Matching a Minibinder to an Acidic Helical Surface

An aspartate on a target helix, with a methionine, a cysteine and a leucine close by, sets a characteristic problem in binder design. Its negative charge calls for a polar partner, while its neighbors offer greasy surface. The aspartate belongs to a RiboL-PSP-HEPN domain-containing protein from Gammaproteobacteria, and the binder is a minibinder of 80 residues. Structures and binding outcomes alike were computed, not measured, so every effect described here is a prediction, however plausible.

The target sequence: MNYEDLTQEEFDVFVTGELTHRALALEDQVNAIISEYFIGNMNSKEDDFRRLILDRDGLTSQDKIEIVRAMIPIFGQSAKDSNLKKILNEVEKFKSLRNAMAHGQCRTDKADPLRLKLRMVTRSGKEKIFDITPDSHRNTIAEVDELIKRLTEARDCVCDY

The starting binder: MEELKKALKKFPEVSEELIDAIFSDGKINKAETKAHAGFLVTQYIIRLKYKDEDGKKMQHIMVVFILGDKAFLVSAPYEL

Co-folded model of the target and the binder:
């Protein structure tokens, strides 16, 4: 994608879309680990399990990550071999960026219109700054696309596929 | 859903066969969100499960953004 041809508004929307898309892909793999452990692969009840249990309003994407983290001891050596703990930490890091894009305040500089400075204030009052440019976004997308592959491979490893 | 169908037809990478599959078998969620400049963006999230030529379970995840008279597509297949 040549982000440099976009207007500031188009860049904002396209970055949002690409981060959202990858967040959905990561969440689907987290859901798959949970589903395959509790009800098995290709179970006819998978759609109901996802709708009624995993996708309830009270169960956040962070809650799902923590559920998989709690499952690491159960997976044992396969979680170590697939590096699942590190992968989940990277998923959390990506979620922080995606949350800043969705909920943070954006500052722009007229001299650099394709730079999105996202600011979030944590519950403890600390400030997080994310600085998105065409180059940094390309790197982010490459990293998360690799992370999705690694998470899928870890899923296959821990779920006795 | 005529809005989404019109948008999907604008993307050369989206075949009529894929559009038919999306509306017959896909899961579609619609939302409106504010971009950072404050303008409204209509967003469609599409999930469509299928099997590839080798029988491997796959899913299209698609995000369609509508901004005025322009539409944007982010789409990729993922292994399930």
């Amino acid at each position: 994608m040549n982000y440099e041809d976009l207007t500031q508004e188009e860049f904002d929307v396209f970055v949002t879309g690409e981060l959202t898309h990858r967040a959905l892909a990561l969440e689907d793999q987290v859901n798959a680990i949970i589903s395959e452990y509790f009800i098995g692969n290709m179970n006819s009840k998978e759609d109901d399990f996802r709708r009624l249990i995993l996708d309830r309003d009270g169960l956040t994407s962070q809650d799902k990550i923590e559920i998989v983290r709690a499952m690491i001891p159960i997976f044992g050596q396969s979680a170590k071999d697939s590096n699942l703990k590190k992968i989940l930490n990277e998923v959390e890091k990506f979620k922080s960026l995606r949350n800043a894009m969705a909920h943070g305040q954006c500052r722009t500089d007229k001299a650099d219109p394709l730079r999105l400075k996202l600011r979030m204030v944590t519950r403890s009052g600390k400030e997080k700054i994310f600085d998105i440019t065409p180059d940094s976004h390309r790197n982010t997308i490459a990293e998360v696309d690799e992370l999705i592959k690694r998470l899928t491979e870890a899923r296959d490893c821990v779920c006795d596929y | 859903m005529e809005e989404l169908k019109k948008a999907l037809k604008k993307f050369p990478e989206v075949s009529e066969e894929l559009i038919d599959a999306i509306f017959s078998d896909g899961k579609i969620n619609k939302a409106e969100t504010k971009a950072h400049a404050g303008f409204l963006v209509t967003q469609y999230i599409i999930r469509l499960k299928y099997k590839d030529e080798d029988g491997k379970k796959m899913q299209h995840i698609m995000v369609v953004f509508i901004l005025g008279d322009k539409a944007f597509l982010v789409s990729a297949p993922y292994e399930l």

The aspartate is the target's Asp12. In the starting model the binder's His36, in a loop, hydrogen-bonded to it through both backbone and side chain. Around this point the binder laid a sheet across the target's helices. Phe39, Val41, Phe65 and Phe72 covered the area around the target's Val13 and Phe14, while Ile45 and Ile61 reached its Leu24. Tyr78 sat against His21, Ala25 and Ile148 and hydrogen-bonded to His21. Toward the rim, binder Arg47, Lys49 and Lys70 formed salt bridges with target Asp28, Asp47 and Glu10.

The first variant carried two substitutions in the binder's fourth strand, tyrosine 78 to glutamate and glutamate 79 to arginine. It was predicted to impair binding, and the parent sequence was kept. Tyr78 had combined a hydrogen bond to the target's His21 with contacts to Ala25 and Ile148; Glu78 lost all of these and lay near Asp28. Arg79 kept its backbone hydrogen bond to Gln29 and formed a salt bridge with Asp156, though close to Arg155. Repulsion between Glu78 and Asp28 is a likely reason for the drop.

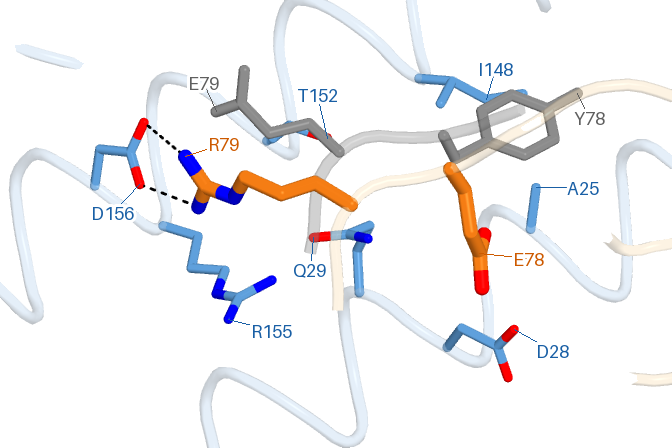
Close-up of tyrosine 78 to glutamate and glutamate 79 to arginine, with old side chains in gray, new ones in orange and target residues, among them Asp28 and Asp156, in blue. Each close-up shows one of several predicted models, with close polar atoms joined by dashes; the description keeps to bonds found in a majority of the models.

The next variant joined valine 41 to leucine, in the second strand, with lysine 57 to phenylalanine, in the third. It was less likely to bind, by the model, and neither substitution was retained. Leu41 still touched the target's Val13, as Val41 had. Phe57 lost the contact Lys57 had made with Met42 and found no lasting replacement, although binder Phe72 gained a contact with Val13. These small shifts do not clearly explain the result.

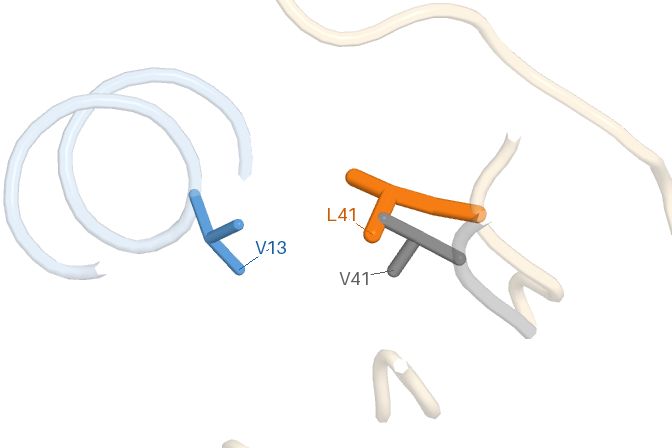
Close-up of valine 41 to leucine beside the target's Val13.

Four substitutions followed together: lysine 27 to proline, phenylalanine 39 to tyrosine, leucine 67 to isoleucine and leucine 80 to glutamine. This variant was predicted to diminish binding, so the parent sequence stood. Residue 27 had no steady contact before or after. Tyr39 kept the target's Glu9 but lost Val13, while Ile67 came to rest on Glu9. The backbone hydrogen bond at position 80 moved from Arg155 to Arg50. Elsewhere, binder Lys57 and Glu79 gained salt bridges with Glu46 and Arg155. Those gains point the other way, so the contacts leave the outcome unexplained.

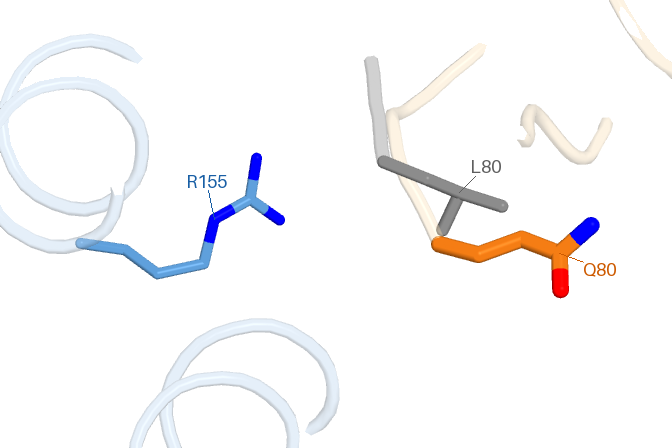
Close-up of leucine 80 to glutamine near the target's Arg155.

Another variant combined lysine 49 to methionine, lysine 57 to glutamine, tyrosine 78 to serine and leucine 80 to methionine. It was predicted to impair binding strongly, and none of the four was carried forward. The binder settled in a shifted position. Met49 lost the salt bridge to the target's Asp47, Arg47 lost its own to Asp28, and Ser78 touched nothing steadily where Tyr78 had met His21, Ala25 and Ile148. Gln57 gained a backbone hydrogen bond to Arg155, but Met80 gave one up. Serine is probably too small to replace tyrosine here, though the four changes cannot be separated.

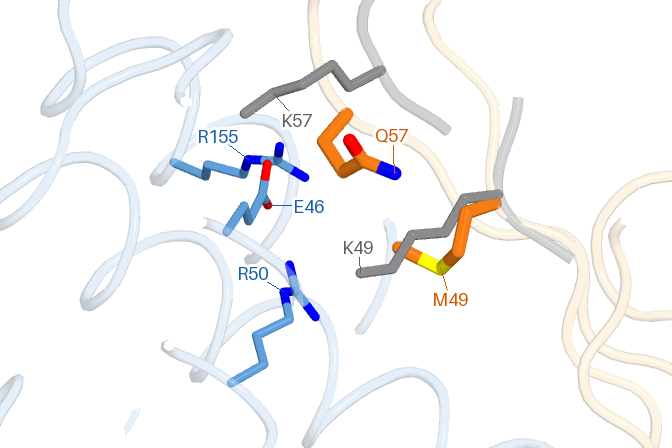
Close-up of lysine 57 to glutamine and lysine 49 to methionine, with the old binder laid onto the new pose, near the target's Glu46, Arg50 and Arg155.

Attention then passed to the loop facing Asp12, with histidine 36 to asparagine and alanine 37 to glutamine. This variant was predicted to improve binding, and both substitutions entered the parent sequence. Asn36 kept its hydrogen bonds to Asp12 and added one to the target's Thr16, while giving up His36's contacts with Met101. Ala37 had only grazed Asp12. Gln37 hydrogen-bonded to Asp12 and to the backbone of Gln8, and also lay against Thr108 and Leu116. A longer side chain with a polar end probably suits this mixed surface.

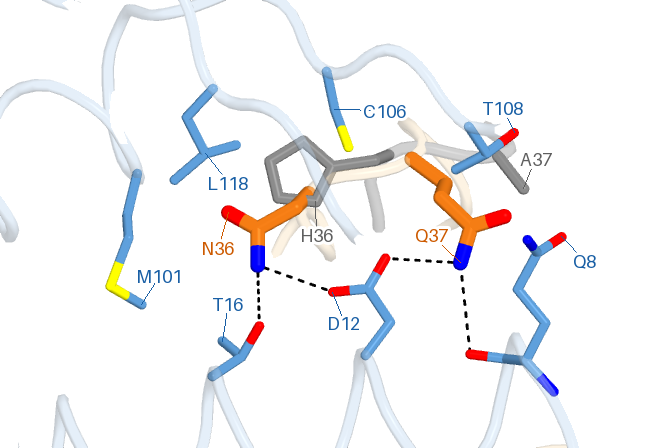
Close-up of histidine 36 to asparagine and alanine 37 to glutamine, around the target's Gln8, Asp12, Thr16 and Met101.

Against this new parent sequence, asparagine 36 was returned to histidine and glutamate 79 was changed to isoleucine. Predicted binding was about the same, and the parent sequence was left alone. His36 regained the target's Met101 but lost the hydrogen bond to Thr16, and neighboring Gln37 lost its contacts with Gln8. Ile79 removed a negative charge from the vicinity of Asp156 and touched Thr152. Gains and losses may simply have offset one another.

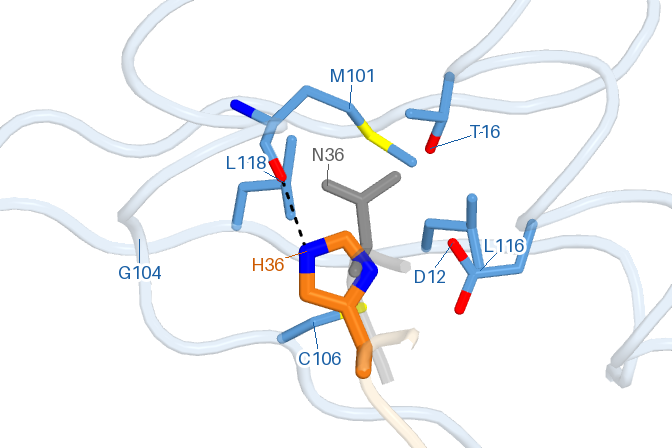
Close-up of asparagine 36 to histidine, near the target's Asp12, Thr16 and Met101.

Glutamine 37 to methionine was next paired with isoleucine 61 to glutamate, in the third strand. The variant was less likely to bind, by the model, and was set aside. Met37 still lay against the target's Gln8, Asp12, Thr108 and Leu116, but without the side-chain hydrogen bonds of Gln37. Glu61 hydrogen-bonded to His21, yet it lost Ala25 and came near Asp28. Placing an acid beside an aspartate was probably unfavorable, although the loss at position 37 may have contributed.

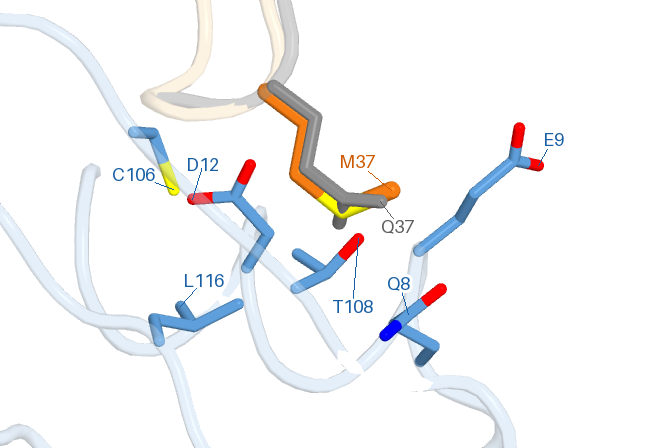
Close-up of glutamine 37 to methionine, with the target's Gln8, Asp12, Thr108 and Leu116.

A variant with leucine 73 to tryptophan and leucine 80 to isoleucine was predicted to bind about as well as the parent sequence, which was retained. Trp73, despite its size, met the target's Phe14 as lightly as Leu73 had. Ile80 preserved the backbone hydrogen bond to Arg155. Binder Leu67 gained a contact with Glu10, while Gln37 and Ala76 each lost a hydrogen bond. Little changed at the two substituted positions, which fits the flat result.

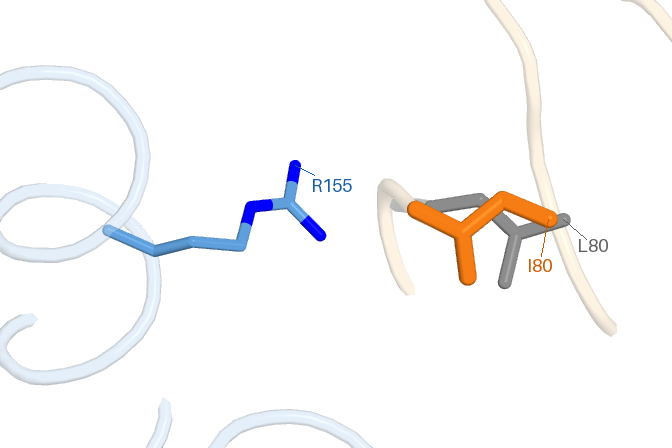
Close-up of leucine 80 to isoleucine near the target's Arg155.

Arginine 47 to leucine, in the second strand, came with glutamate 79 to asparagine. Together they were predicted to impair binding, and the parent sequence was unchanged. Leu47 had no steady contact, so the salt bridge between Arg47 and the target's Asp28 was gone. Asn79 relieved the like charge near Asp156 and formed a backbone hydrogen bond to Gln29. The lost charge pair is the more likely cause, though the pairing leaves this unproven.

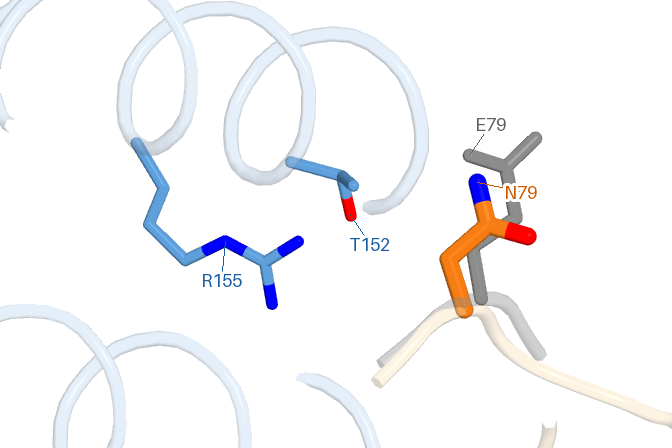
Close-up of glutamate 79 to asparagine, near the target's Thr152 and Arg155.

Lysine 49 to leucine and alanine 76 to methionine made up another variant. Its predicted binding hardly differed from that of the parent sequence, and neither substitution was adopted. In this parent, Lys49 only skimmed the target's Asp47, and Leu49 made no steady contact. Met76 kept the backbone hydrogen bond to His21 that Ala76 had made, and binder Lys57 gained a salt bridge with Glu46. With so little lost, a neutral result is unsurprising.

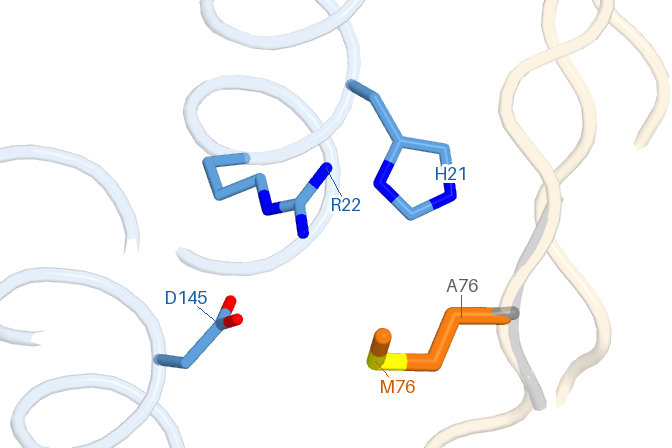
Close-up of alanine 76 to methionine, near the target's His21, Arg22 and Asp145.

Phenylalanine 39 to arginine was tested with tyrosine 78 to phenylalanine. This variant was much less likely to bind, by the model, and the parent sequence remained in place. Arg39 formed a salt bridge with the target's Glu9 but lost Phe39's contact with Val13. Phe78 still lay against His21, Ala25 and Ile148, missing only the hydrogen bond to His21. Losing that bond may have mattered, but the variant does not separate it from the change at position 39. Asn36 also lost its contacts with Thr16 and Leu118.

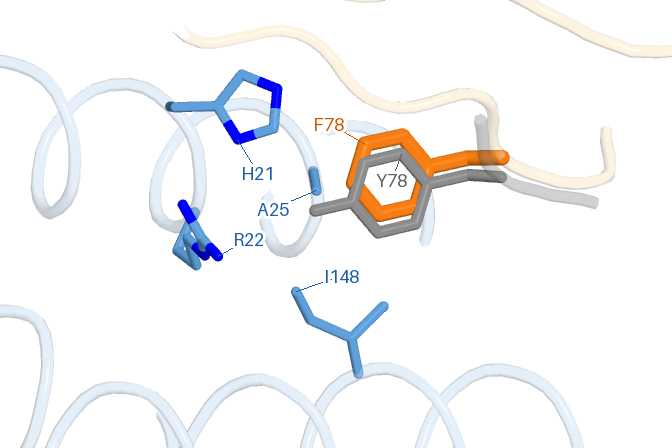
Close-up of tyrosine 78 to phenylalanine, among the target's His21, Arg22, Ala25 and Ile148.

Four substitutions were then combined: threonine 33 to isoleucine, valine 41 to glycine, arginine 47 to leucine and phenylalanine 72 to alanine. The variant was predicted to diminish binding greatly, and all four were dropped. The model could not place this binder reliably, so there are no new contacts to compare. In the parent sequence, Val41 touched the target's Val13, Arg47 paired with Asp28, and Phe72 covered Glu10, Val13 and Phe14. Removing two nonpolar side chains and a charge partner at once plausibly left too little to hold the binder in place.

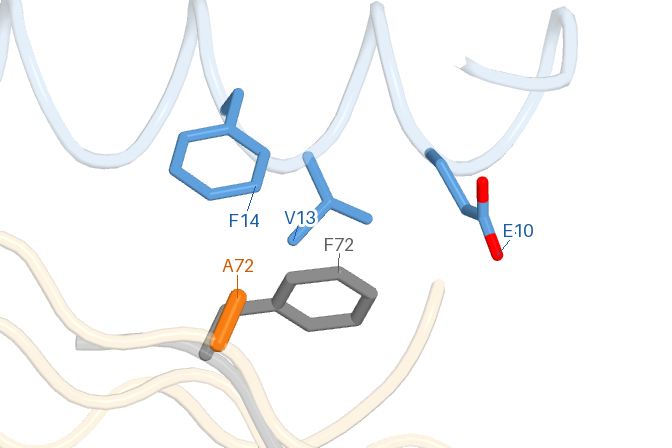
Close-up of phenylalanine 72 to alanine, with the variant laid onto the earlier design's pose, near the target's Glu10, Val13 and Phe14.

Phenylalanine 39 to valine and leucine 67 to valine trimmed two neighboring nonpolar positions. Binding was predicted to be strongly impaired, and the parent sequence kept both larger residues. Val39 retained the target's Glu9 but lost Val13, whereas Val67 exchanged Glu9 for Val13. In the loop, Asn36 lost Thr16 and Leu118, and Gln37 lost its hydrogen bond to the backbone of Gln8. The size of the drop is larger than these contacts readily explain.

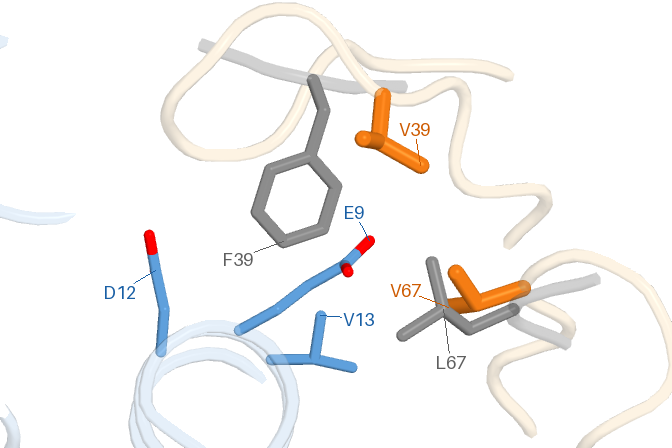
Close-up of phenylalanine 39 to valine and leucine 67 to valine, with the target's Glu9, Asp12 and Val13.

A broader variant held aspartate 25 to asparagine, alanine 35 to valine, glutamine 37 to asparagine and valine 74 to tyrosine. It was predicted to impair binding, and none of its substitutions was kept. Residue 25 had no steady contact either way. Val35 reached the target's Asp12, Val13 and Thr16, and Tyr74 gained a hydrogen bond to the backbone of Val13. Asn37, however, kept only its hydrogen bonds to Asp12, losing Gln8, Thr108 and Leu116. Asparagine's shorter side chain probably could not span the same surface.

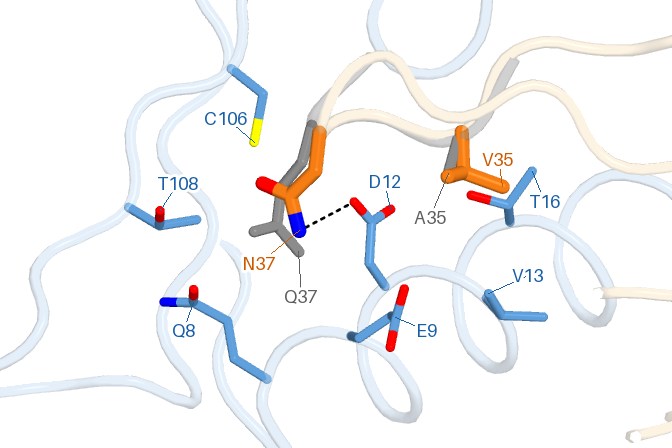
Close-up of glutamine 37 to asparagine and alanine 35 to valine, around the target's Gln8, Asp12, Val13 and Thr16.

Phenylalanine 39 to alanine was paired with leucine 80 to lysine. Predicted binding was essentially unchanged, and the parent sequence stayed as it was. Ala39 lost the target's Val13, but binder Leu67 now touched both Val13 and Glu10. Lys80 kept the backbone hydrogen bond to Arg155 and added a salt bridge with Glu46, which may have compensated for the smaller residue at 39. The loop lost the same contacts as in the double-valine variant, so those losses alone cannot account for that variant's large drop.

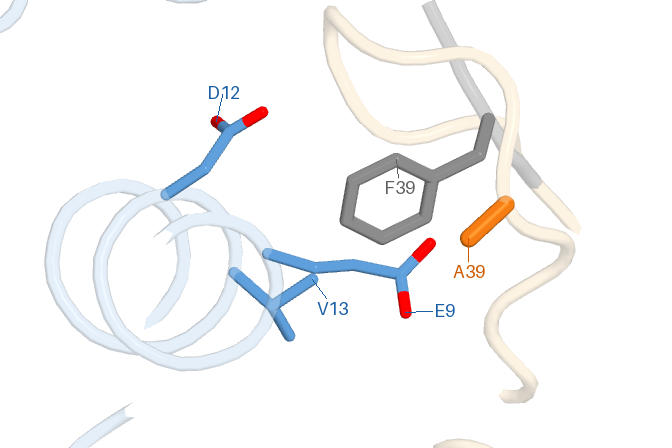
Close-up of phenylalanine 39 to alanine, near the target's Glu9, Asp12 and Val13.

In the following variant, glutamine 37 became lysine and isoleucine 45 became glutamine. It was less likely to bind, by the model, and the parent sequence was retained. Lys37 merely brushed the target's Asp12, forming no salt bridge, and the hydrogen bonds and contacts of Gln37 disappeared. Gln45 still touched Leu24, as Ile45 had. The lost contacts at position 37 are the likelier reason, though a polar residue facing Leu24 may also have cost something.

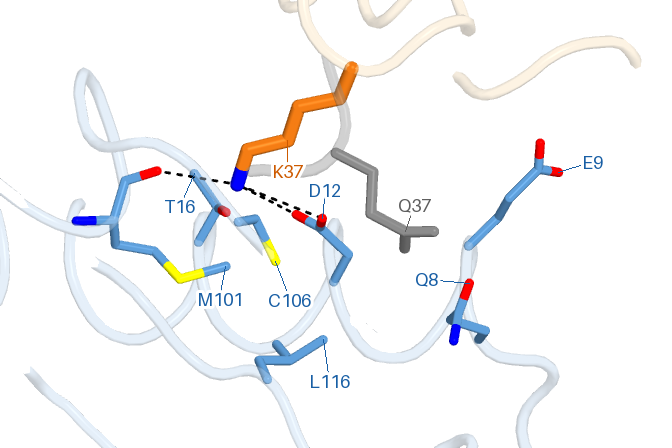
Close-up of glutamine 37 to lysine, with the target's Gln8, Asp12, Thr16 and Leu116.

Alanine 35 to methionine, in the first strand, was combined with lysine 49 to arginine, in the second. The variant was predicted to boost binding, and both substitutions joined the parent sequence. Ala35 had lightly touched the target's Asp12 and Thr16; Met35 lay against Val13 and Thr16. Arg49 formed a salt bridge with Asp47, where Lys49 had made only slight contact, despite having Arg50 nearby. This added pairing of opposite charges may have helped, but the two contributions were not separated.

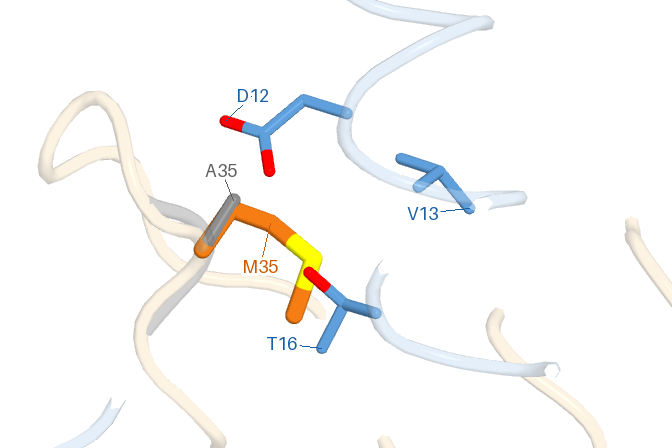
Close-up of alanine 35 to methionine, beside the target's Asp12, Val13 and Thr16.

The last variant brought together phenylalanine 11 to histidine, valine 74 to threonine, proline 77 to aspartate and glutamate 79 to arginine. It was predicted to improve binding, and all four substitutions were accepted. Residues 11 and 77 had no steady contact before or after. Thr74 kept Val74's contacts with the target's Gly17, Glu18 and His21 and added a hydrogen bond to His21. Arg79 replaced a like charge near Asp156 with a salt bridge, which probably helped, and touched Thr152. Arginine 79 had also appeared in the very first variant, beside Glu78, so that earlier failure need not be laid to the arginine.

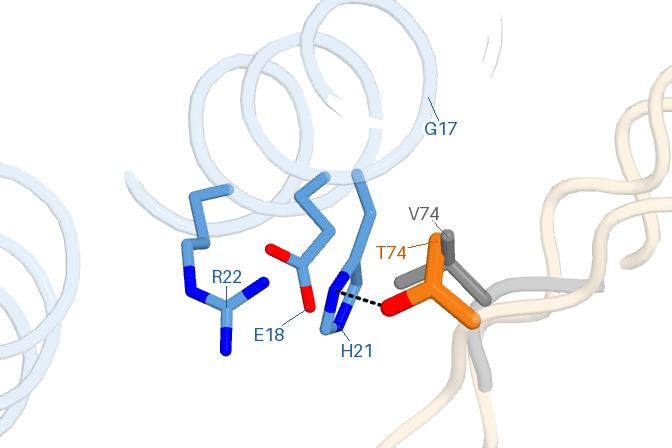
Close-up of valine 74 to threonine, near the target's Gly17, Glu18, His21 and Arg22.

This last variant was the best of the series, predicted to bind far better than the starting design, with a confidently modelled interface. It differs from the start at positions 11, 35, 36, 37, 49, 74, 77 and 79.

The final sequence: MEELKKALKKHPEVSEELIDAIFSDGKINKAETKMNQGFLVTQYIIRLRYKDEDGKKMQHIMVVFILGDKAFLTSADYRL

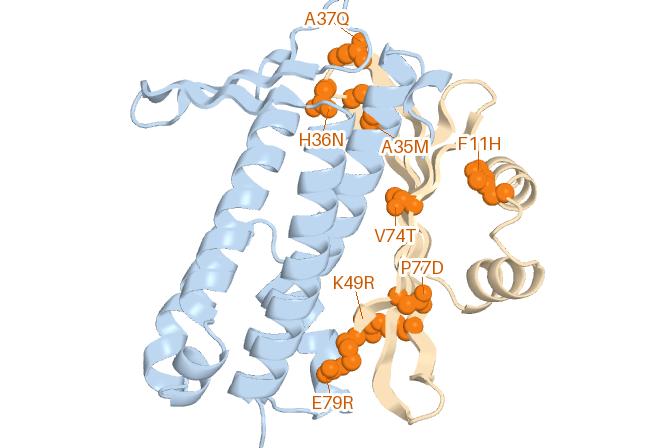
The whole final complex, with the target in pale blue, the binder in pale orange and the side chains that differ from the start as orange spheres.

Taken together, the predictions favor a binder that covers the target's nonpolar helix surface while answering its acidic residues. Opposite Asp12, the loop wants polar side chains that also tolerate nonpolar neighbors. Glutamine at 37 looked best: methionine, asparagine and lysine all accompanied weaker predicted binding, each with other changes. At 36, asparagine and histidine both seemed workable.

Around His21, the predictions favor tyrosine at 78, which supplies both an aromatic ring and a hydrogen bond; glutamate, serine and phenylalanine all coincided with losses. Threonine at 74 fits beside it. Nonpolar residues suit positions 41, 61 and 72, facing Val13, His21 and Leu24, and Glu10 and Val13. Leucine is the safer choice at 67. Position 39 is less settled, since tyrosine, arginine and valine came with losses but alanine did not.

At the rim, arginine at 47, 49 and 79 can pair with Asp28, Asp47 and Asp156. The case is firmest at 47, where both variants with leucine were predicted to be worse. At 80, side chains that left the backbone hydrogen bond to Arg155 intact were tolerated. What the predictions most advise against is new negative charge near Asp28, and small or poorly matched side chains at 37 and 78. Because most substitutions were tested in groups, these remain preferences to be tested, not rules.